# Substitutions in an antibody Fv against an Actinomycetes DUF2283 protein

The starting design was an antibody Fv modelled against a DUF2283 domain-containing protein from Actinomycetes, with CDR-H3 lying across the target's strands.

Target sequence: MRTTFDAEADAVYMAPVPEIAPGRSARNEVVETSGGTVVFDFDQAGMLLGVEVLGATNLLSGAFLAGAERIDQQ

Starting design: VH: EVQLVESGGGLVQPGGSLRLSCAASGFTISTFAIHWVRQSPGKGLEWVARINPQYGDTRYADSVKGRFTISADTSKNTAYLQMNSLRAEDTAIYYCSRGSRLLTNLLFYWGQGTLVTVSS VL: DIQMTQSPILLSASVGDRVTITCRASQDVGNQVAWYQQRTNGSPRLLIYSGSRLASGVPSRFSGSRSGTDFTLTISSLQPEDEADYYCQQTYDLPVTFGAGTKVEIK

Modelled complex:
């Protein structure tokens, strides 16, 4: 599983699959919580392609975030 | 640091062409939707086009369809807006903007803008 | 296309005042509204997304709320640096559309 953290946007993306082919994403589901927004991305068959967490510092532990690949430091 | 830097604006006559560039740094554009949004005194903020390179998807506002083309060169980490058959009403500051990874229409980052003036 | 009707067009207020800007969507967009600040000679800056979620680095005096298709941006105590134009945007569907803007002036 690849996990990336955009600290400026306070956004984490997690992908249970290593790569997503173009055109696979078919539908998003959005869940609002008190601390942030969680977005689920599914393909046409209903398989989970990835998850995005907005408000990541509210919803995810500091230890989890420290282990994520930082994309805003490149 | 995530940055978007627009360039290529200028003065052009009606019917002319211009290509805008949006150079991205601090992220790889191939996995994010990139938008062009323009701003003018008469129309305010107006969405122009979106490219999502990972999904192979481009979308255009009706006002620019057939005249403008959005593209990306992932090897240069740069998006482009080719503007043809320009009209006076296309005069605006053009911004590029990036969404979140999955909320592609939410505009987290904006560049500084580049001015396009279409005038005789 | 979804229209975003924003009011007022111009708002003049004093430092410390509570300021409220409203935006109505022409159809149900759920919570999918964002608010942007644009200072003179600046680019738009995201303040609020998902109707009420404060973006990172934005002061807590900014808040957003929703009642049906009506969305509100509130500044609880206006500061001099809040003098700017403010825009709502629906993020629900393409073409994404913006309100006409509200100019907030310090008197």
């Amino acid at each position: 599983m690849r996990t990336t953290f955009d600290a400026e946007a306070d956004a984490v993306y997690m992908a249970p699959v290593p790569e997503i082919a173009p055109g696979r994403s078919a539908r998003n589901e959005v869940v609002e919580t008190s601390g942030g927004t969680v977005v689920f991305d599914f393909d046409q068959a209903g398989m989970l392609l990835g998850v995005e967490v907005l408000g990541a510092t509210n919803l995810l532990s500091g230890a989890f975030l420290a282990g994520a690949e930082r994309i805003d430091q490149q | 640091e995530v940055q978007l830097v627009e360039s290529g604006g200028g003065l052009v006559q009606p019917g002319g062409s211009l290509r805008l560039s949006c150079a991205a740094s601090g992220f790889t554009i191939s996995t994010f939707a990139i938008h062009w949004v323009r701003q003018s005194p008469g129309k305010g903020l107006e969405w122009v086009a979106r490219i999502n390179p990972q999904y192979g998807d481009t979308r255009y506002a009706d006002s620019v369809k057939g005249r403008f083309t959005i593209s990306a060169d992932t090897s240069k980490n740069t998006a482009y807006l080719q503007m043809n058959s320009l009209r006076a009403e296309d005069t605006a500051i053009y911004y590029c903007s990036r969404g979140s990874r999955l909320l592609t229409n939410l505009l987290f980052y904006w560049g500084q803008g580049t001015l396009v003036t279409v005038s005789s | 296309d979804i229209q975003m009707t924003q009011s007022p067009i111009l708002l003049s207020a004093s430092v410390g005042d509570r300021v409220t800007i409203t935006c109505r969507a022409s159809q149900d967009v759920g919570n999918q509204v964002a608010w942007y600040q644009q200072r003179t000679n600046g680019s738009p800056r995201l303040l609020i997304y998902s109707g009420s979620r404060l973006a990172s680095g934005v002061p807590s005096r900014f808040s957003g709320s929703r009642s049906g298709t009506d969305f509100t941006l509130t500044i609880s105590s206006l500061q001099p640096e809040d003098e700017a134009d403010y825009y709502c945007q629906q993020t629900y569907d393409l073409p994404v559309t913006f309100g006409a803007g509200t100019k907030v002036e310090i008197k």

All structures and outcomes here came from computed predictions, not from measurement. Numbering is sequential along each chain; binder residues are marked VH or VL, and all others belong to the target.

At the centre, VH Leu102 rested against target Tyr13, Val39, Asp41, Val51 and Glu52, while VH Leu103, VH Phe108 and VL Tyr49 gathered around target Leu54. VH Arg98 and VH Tyr109 engaged target Asp6. On the flanks, CDR-L2 met target Glu32 and its neighbours, and VH Tyr55 in CDR-H2 touched target Ser25. Each trial modified the template, meaning the best design up to that point.

## Trial 1: VH Y55F/L102P/Y109A

With VH Y55F/L102P/Y109A, predicted affinity fell sharply. The variant could not be placed reliably, so its contacts were unknown. Proline lacks an amide hydrogen and may have disrupted backbone bonding around target Asn28 and Glu52, while alanine could not replace tyrosine's hydrogen bond to Asp6. No substitution could be blamed individually.

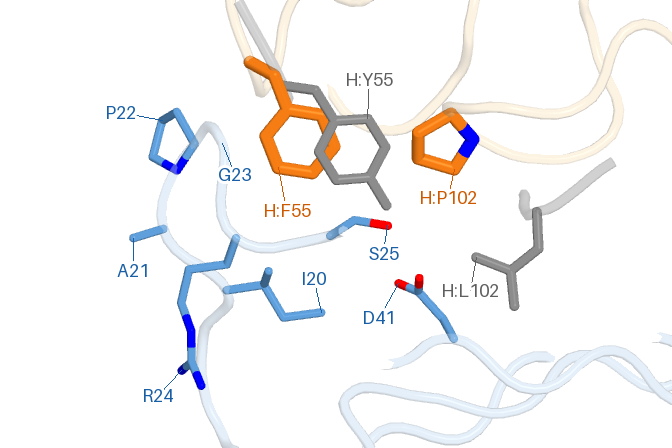
VH L102P and Y55F, overlaid on the earlier pose near target Arg24, Ser25 and Asp41, with old side chains gray, new ones orange and target residues blue. In every panel, a dashed line is a polar contact in that particular model; the text goes by what most predictions agree on, which may be fewer bonds.

## Trial 2: VL Y49W

VL Y49W was predicted to be harmless but offered no advantage, so the template was kept. The larger framework ring still covered target Leu54 and also reached Gly55. CDR-H2 gained backbone hydrogen bonds while VH Tyr109 lost its hold on target Ala9, changes that may have offset each other.

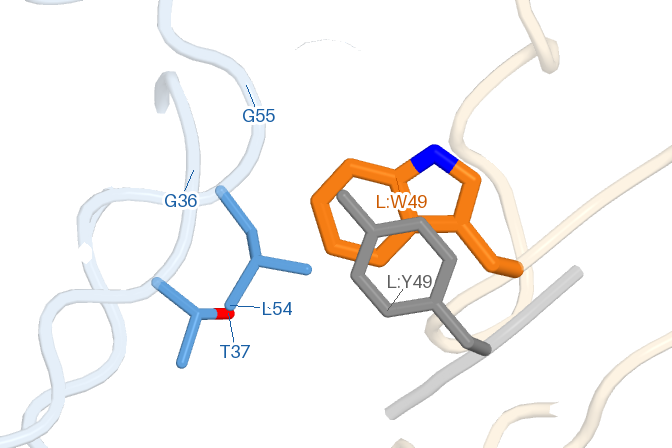
VL Y49W beside target Leu54 and Gly55.

## Trial 3: VH Y55H/L102I and VL S50D

The modelled interface deteriorated severely under VH Y55H/L102I with VL S50D. VH His55 added a hydrogen bond to target Ser25, and VH Ile102 kept leucine's packing partners but lost the backbone bond to Asn28. VL Asp50 put a negative charge beside target Glu32, formerly serine's hydrogen-bond partner, and the salt bridge from VL Arg53 to Glu32 disappeared. Repulsion plausibly contributed, although it was not tested separately.

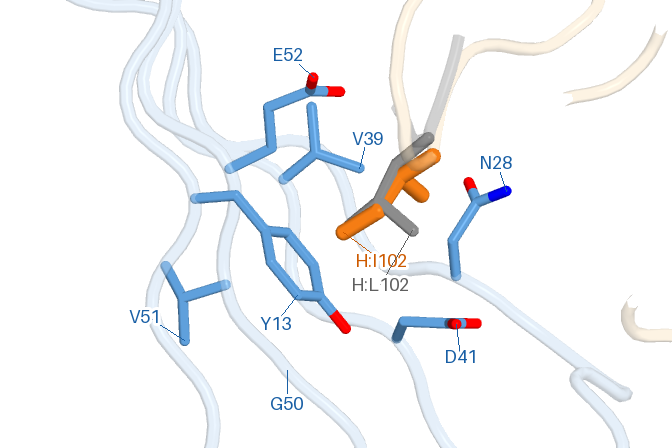
VH L102I among target Tyr13, Asn28, Val39 and Val51.

## Trial 4: VH F108A

VH F108A was predicted to be harmful. The CDR-H3 phenylalanine had lain against target Ala9 and Leu54, whereas alanine made no lasting contact. Packing against target Glu8, Ile71 and Asp72 was lost elsewhere, suggesting that the ring both covered nonpolar surface and steadied its surroundings.

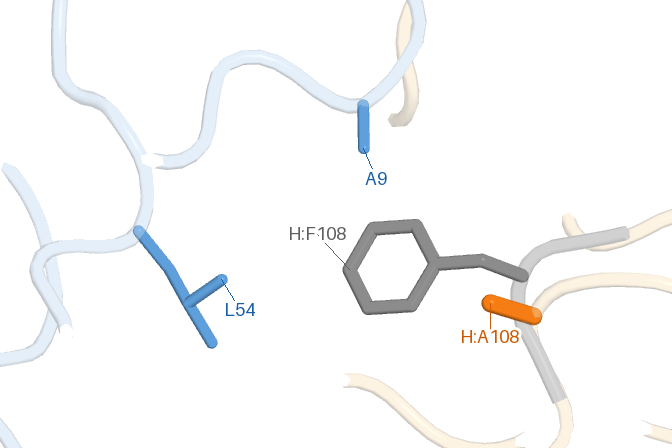
VH F108A next to target Ala9 and Leu54.

## Trial 5: VH F27Y

Predicted affinity rose with VH F27Y, and this variant became the template. Both rings only grazed target Ile71 from CDR-H1, so local contacts did not explain the gain. The effect may have been indirect: VH Tyr55 gained contacts with target Arg24 and the Ser25 backbone, and VH Asp57 formed a salt bridge with Arg24.

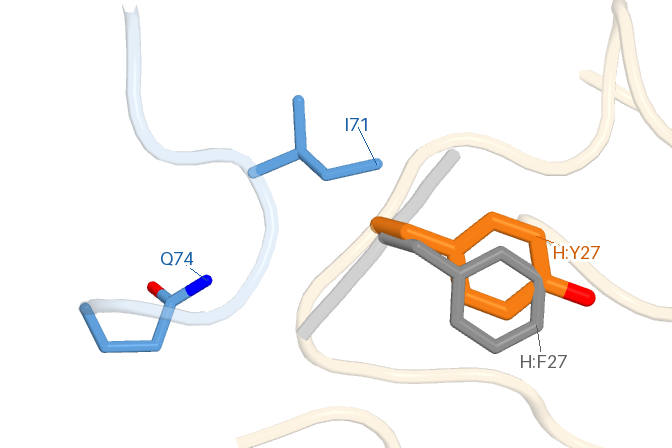
VH F27Y near target Ile71 and Gln74.

## Trial 6: VH R101N

VH R101N caused a large fall in predicted affinity. Asparagine preserved this CDR-H3 position's packing against target Tyr13 and its backbone bond to Glu52, and even added a side-chain bond to Glu52. The contacts therefore left the result unexplained, though losing a positive charge near an acidic surface may have mattered.

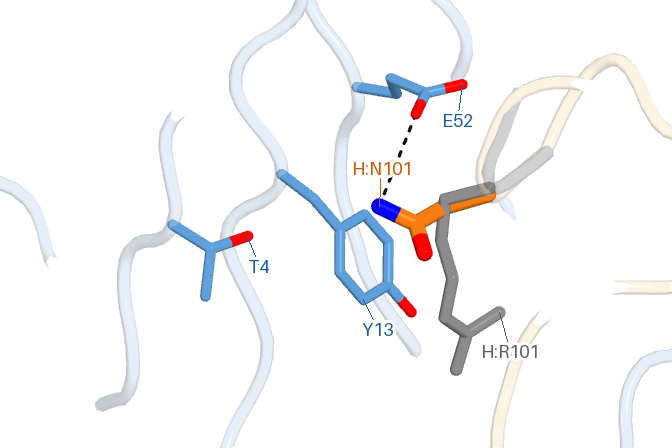
VH R101N with target Thr4, Tyr13 and Glu52.

## Trial 7: VL R53H

The modelled interface improved with VL R53H, which was carried forward. In CDR-L2, histidine exchanged the salt bridge to target Glu32 for a hydrogen bond and kept the contacts with Thr33, Gly36 and Thr37. New contacts joined VL Asn31 to target Glu32, VL Tyr49 to Gly55 and VL Ser50 to Thr37. The shorter side chain perhaps let these neighbours settle closer.

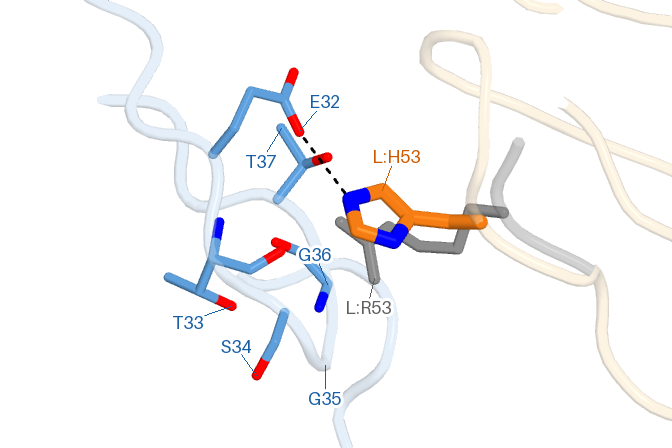
VL R53H along the target segment from Glu32 to Thr37.

## Trial 8: VH Y55R

VH Y55R was predicted to be harmful, and the template stood. Packing at this CDR-H2 position moved from target Arg24 to Ser25. VH Gln54 gained backbone bonds to target Gly23 and Ser25, but the salt bridge between VH Asp57 and target Arg24 broke. In this loop sequence, the new contacts apparently did not make up for the old.

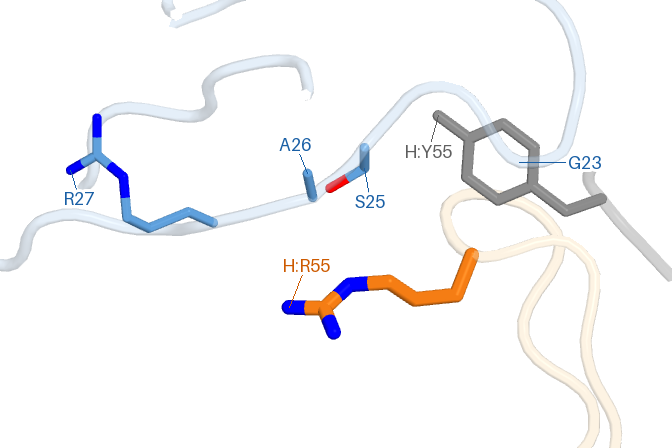
VH Y55R near target Gly23, Ser25 and Ala26, with the old binder overlaid on the new pose.

## Trial 9: VH Q54N/Y55R/G56D

VH Q54N/Y55R/G56D was predicted to be helpful, and all three substitutions entered the template. Where glutamine had made no stable contact, VH Asn54 paired its backbone with those of target Gly23, Arg24 and Ser25, and VH Pro53 also bonded to Gly23. VH Arg55 hydrogen-bonded to the side chain and backbone of target Ser25 and lay against Ser25 and Ala26. VH Asp56 only brushed target Pro22 and Gly23.

The VH Asp57 salt bridge was again lost. Since arginine alone had been unfavorable, one or both flanking substitutions probably helped the loop align with the target backbone.

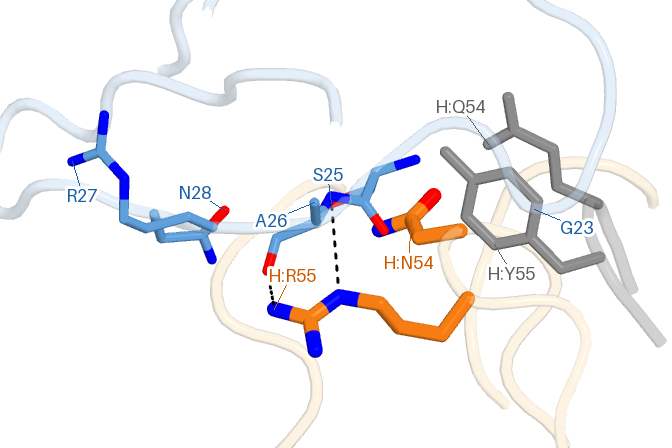
VH Q54N and Y55R near target Gly23, Ser25 and Ala26, with the old binder overlaid on the new pose.

## Trial 10: VH R55K/L103A/Y109Q

Predicted affinity fell with VH R55K/L103A/Y109Q. VH Lys55 touched target Ser25 without arginine's hydrogen bonds. VH Ala103 gained a backbone bond to target Glu52 but gave up packing against Val39 and Leu54, and VH Gln109 kept Glu8 while losing Asp6 and Ala9. Each substitution removed something, so their shares could not be separated.

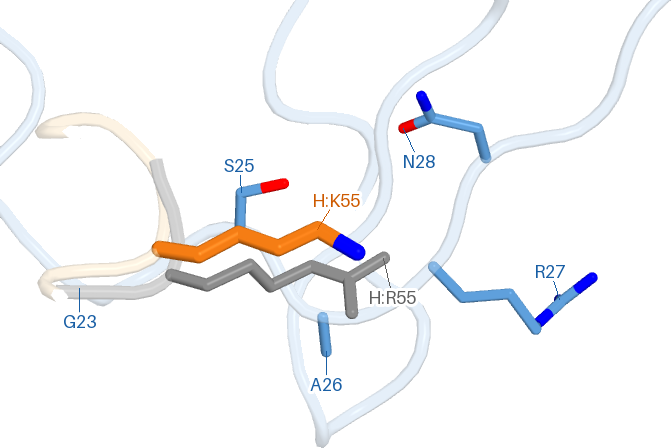
VH R55K beside target Ser25 and Ala26.

## Trial 11: VH L102T

After VH L102T, the modelled interface deteriorated. Threonine retained the backbone bonds to target Asn28 and Glu52 and added a side-chain bond to Glu52, but no longer reached Val51. The smaller, polar residue probably filled this partly hydrophobic site less well.

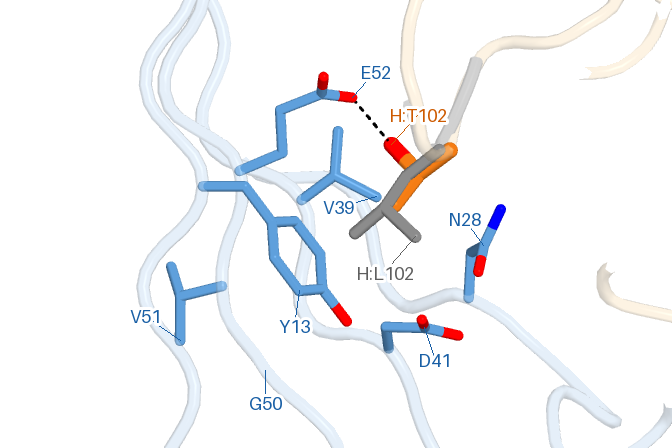
VH L102T among target Val39, Val51 and Glu52.

## Trial 12: VH L102M

VH L102M was predicted to be very harmful. Methionine also lost target Val51 while keeping leucine's other contacts. That small difference hardly accounted for the size of the drop, but the result suggested that shape mattered here as well as hydrophobicity.

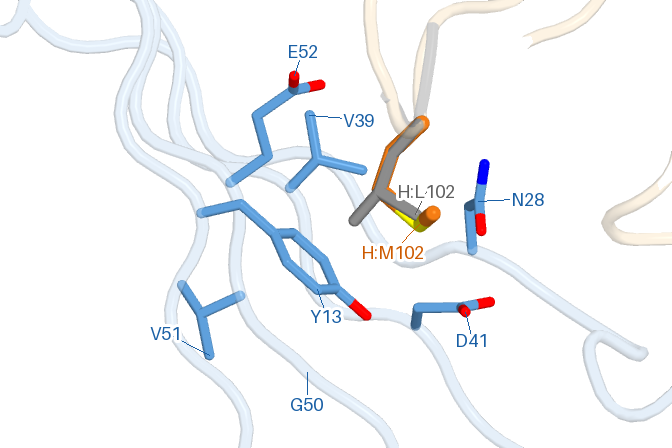
VH L102M among target Tyr13, Val39 and Val51.

## Trial 13: VH L102Y

Predicted affinity fell steeply with VH L102Y. Tyrosine kept all of leucine's partners and added target Gly50. Elsewhere, VH Phe32 lost its packing against target Ile71, VH Tyr109 its packing against Asp6, and VH Arg55 its bond to the Ser25 backbone. Accommodating the bulky ring may have shifted the rest of the binder.

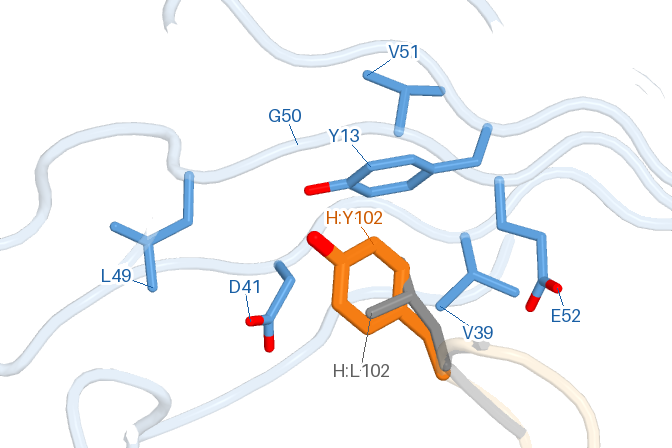
VH L102Y with target Tyr13, Gly50 and Val51.

## Trial 14: VH Y109W

The modelled interface deteriorated with VH Y109W. At this end of CDR-H3, tyrosine had hydrogen-bonded to target Asp6 and the Ala9 backbone while packing against Asp6, Glu8 and Ala9. Tryptophan retained only Glu8, and VH Phe32 lost target Ile71. The indole presumably could not reproduce the phenol's bonding geometry.

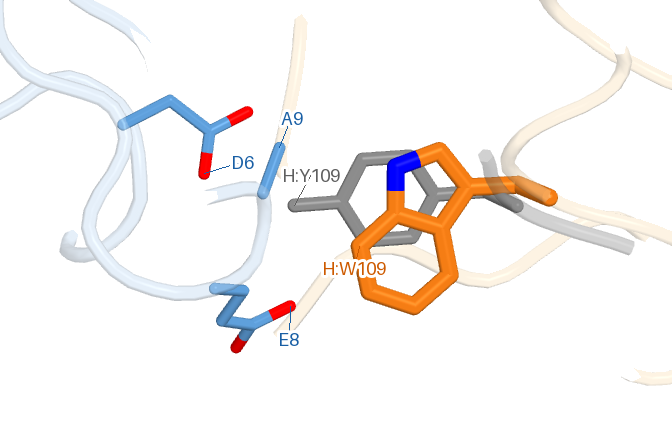
VH Y109W beside target Asp6, Glu8 and Ala9.

## Trial 15: VH R55N/L102R/L103V

VH R55N/L102R/L103V was predicted to be strongly harmful. VH Arg102 formed a salt bridge with target Asp41 but lost Val39, Val51 and the backbone bond to Asn28. VH Val103 kept target Leu54 and gained a backbone bond to Glu52, yet also lost Val39. VH Asn55 scarcely reached target Gly23, and much of the CDR-H2 backbone pairing came apart. Either loop could have driven the decline.

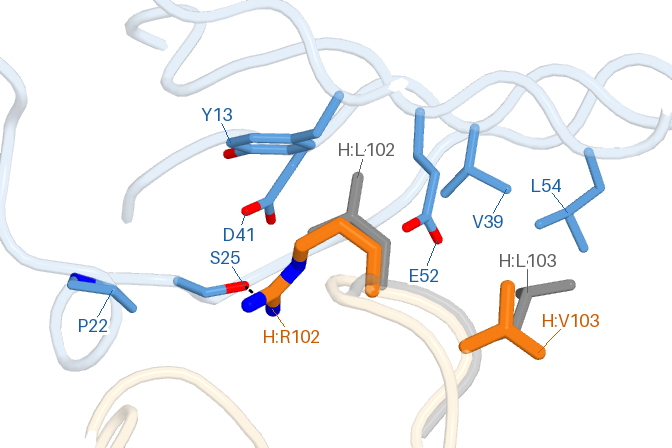
VH L102R and L103V near target Val39, Asp41, Glu52 and Leu54.

## The final design

The best design overall came from trial 9 and carried VH F27Y/Q54N/Y55R/G56D with VL R53H. Its interface was modelled with confidence, and its predicted affinity was far above that of the starting design.

Final sequence: VH: EVQLVESGGGLVQPGGSLRLSCAASGYTISTFAIHWVRQSPGKGLEWVARINPNRDDTRYADSVKGRFTISADTSKNTAYLQMNSLRAEDTAIYYCSRGSRLLTNLLFYWGQGTLVTVSS VL: DIQMTQSPILLSASVGDRVTITCRASQDVGNQVAWYQQRTNGSPRLLIYSGSHLASGVPSRFSGSRSGTDFTLTISSLQPEDEADYYCQQTYDLPVTFGAGTKVEIK

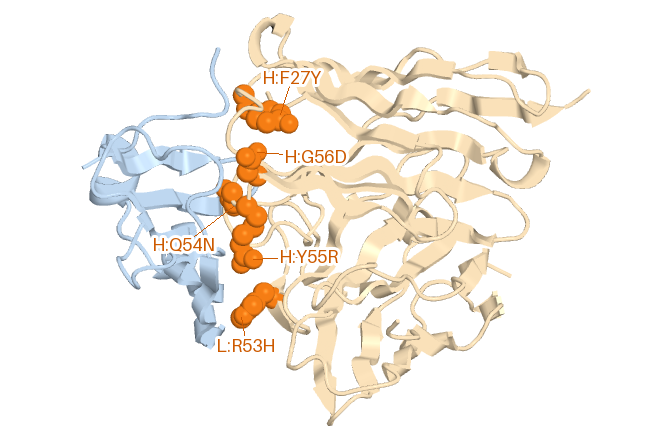
The whole final complex, with the target pale blue, the binder pale orange and side chains that differ from the start as orange spheres.

## What the predictions favored

CDR-H3 carried the core of the interface. The predictions favored leucine at VH 102, against target Val39 and Val51, over threonine, methionine or tyrosine. They also preferred arginine at VH 101, a phenyl ring at VH 108 over target Ala9 and Leu54, and a hydrogen-bonding tyrosine at VH 109 beside Asp6. VH Leu103 supplied further hydrophobic packing, though it was never varied alone.

The gains came at the edges: tyrosine at VH 27, a compact hydrogen-bonding histidine at VL 53, and a CDR-H2 that paired with the target backbone from Gly23 to Ser25. VH Arg55 was favored only in the company of VH Asn54 and VH Asp56.

The predictions argued against reshaping the CDR-H3 side chains, even for an extra polar contact, and more tentatively against placing an acidic residue next to target Glu32.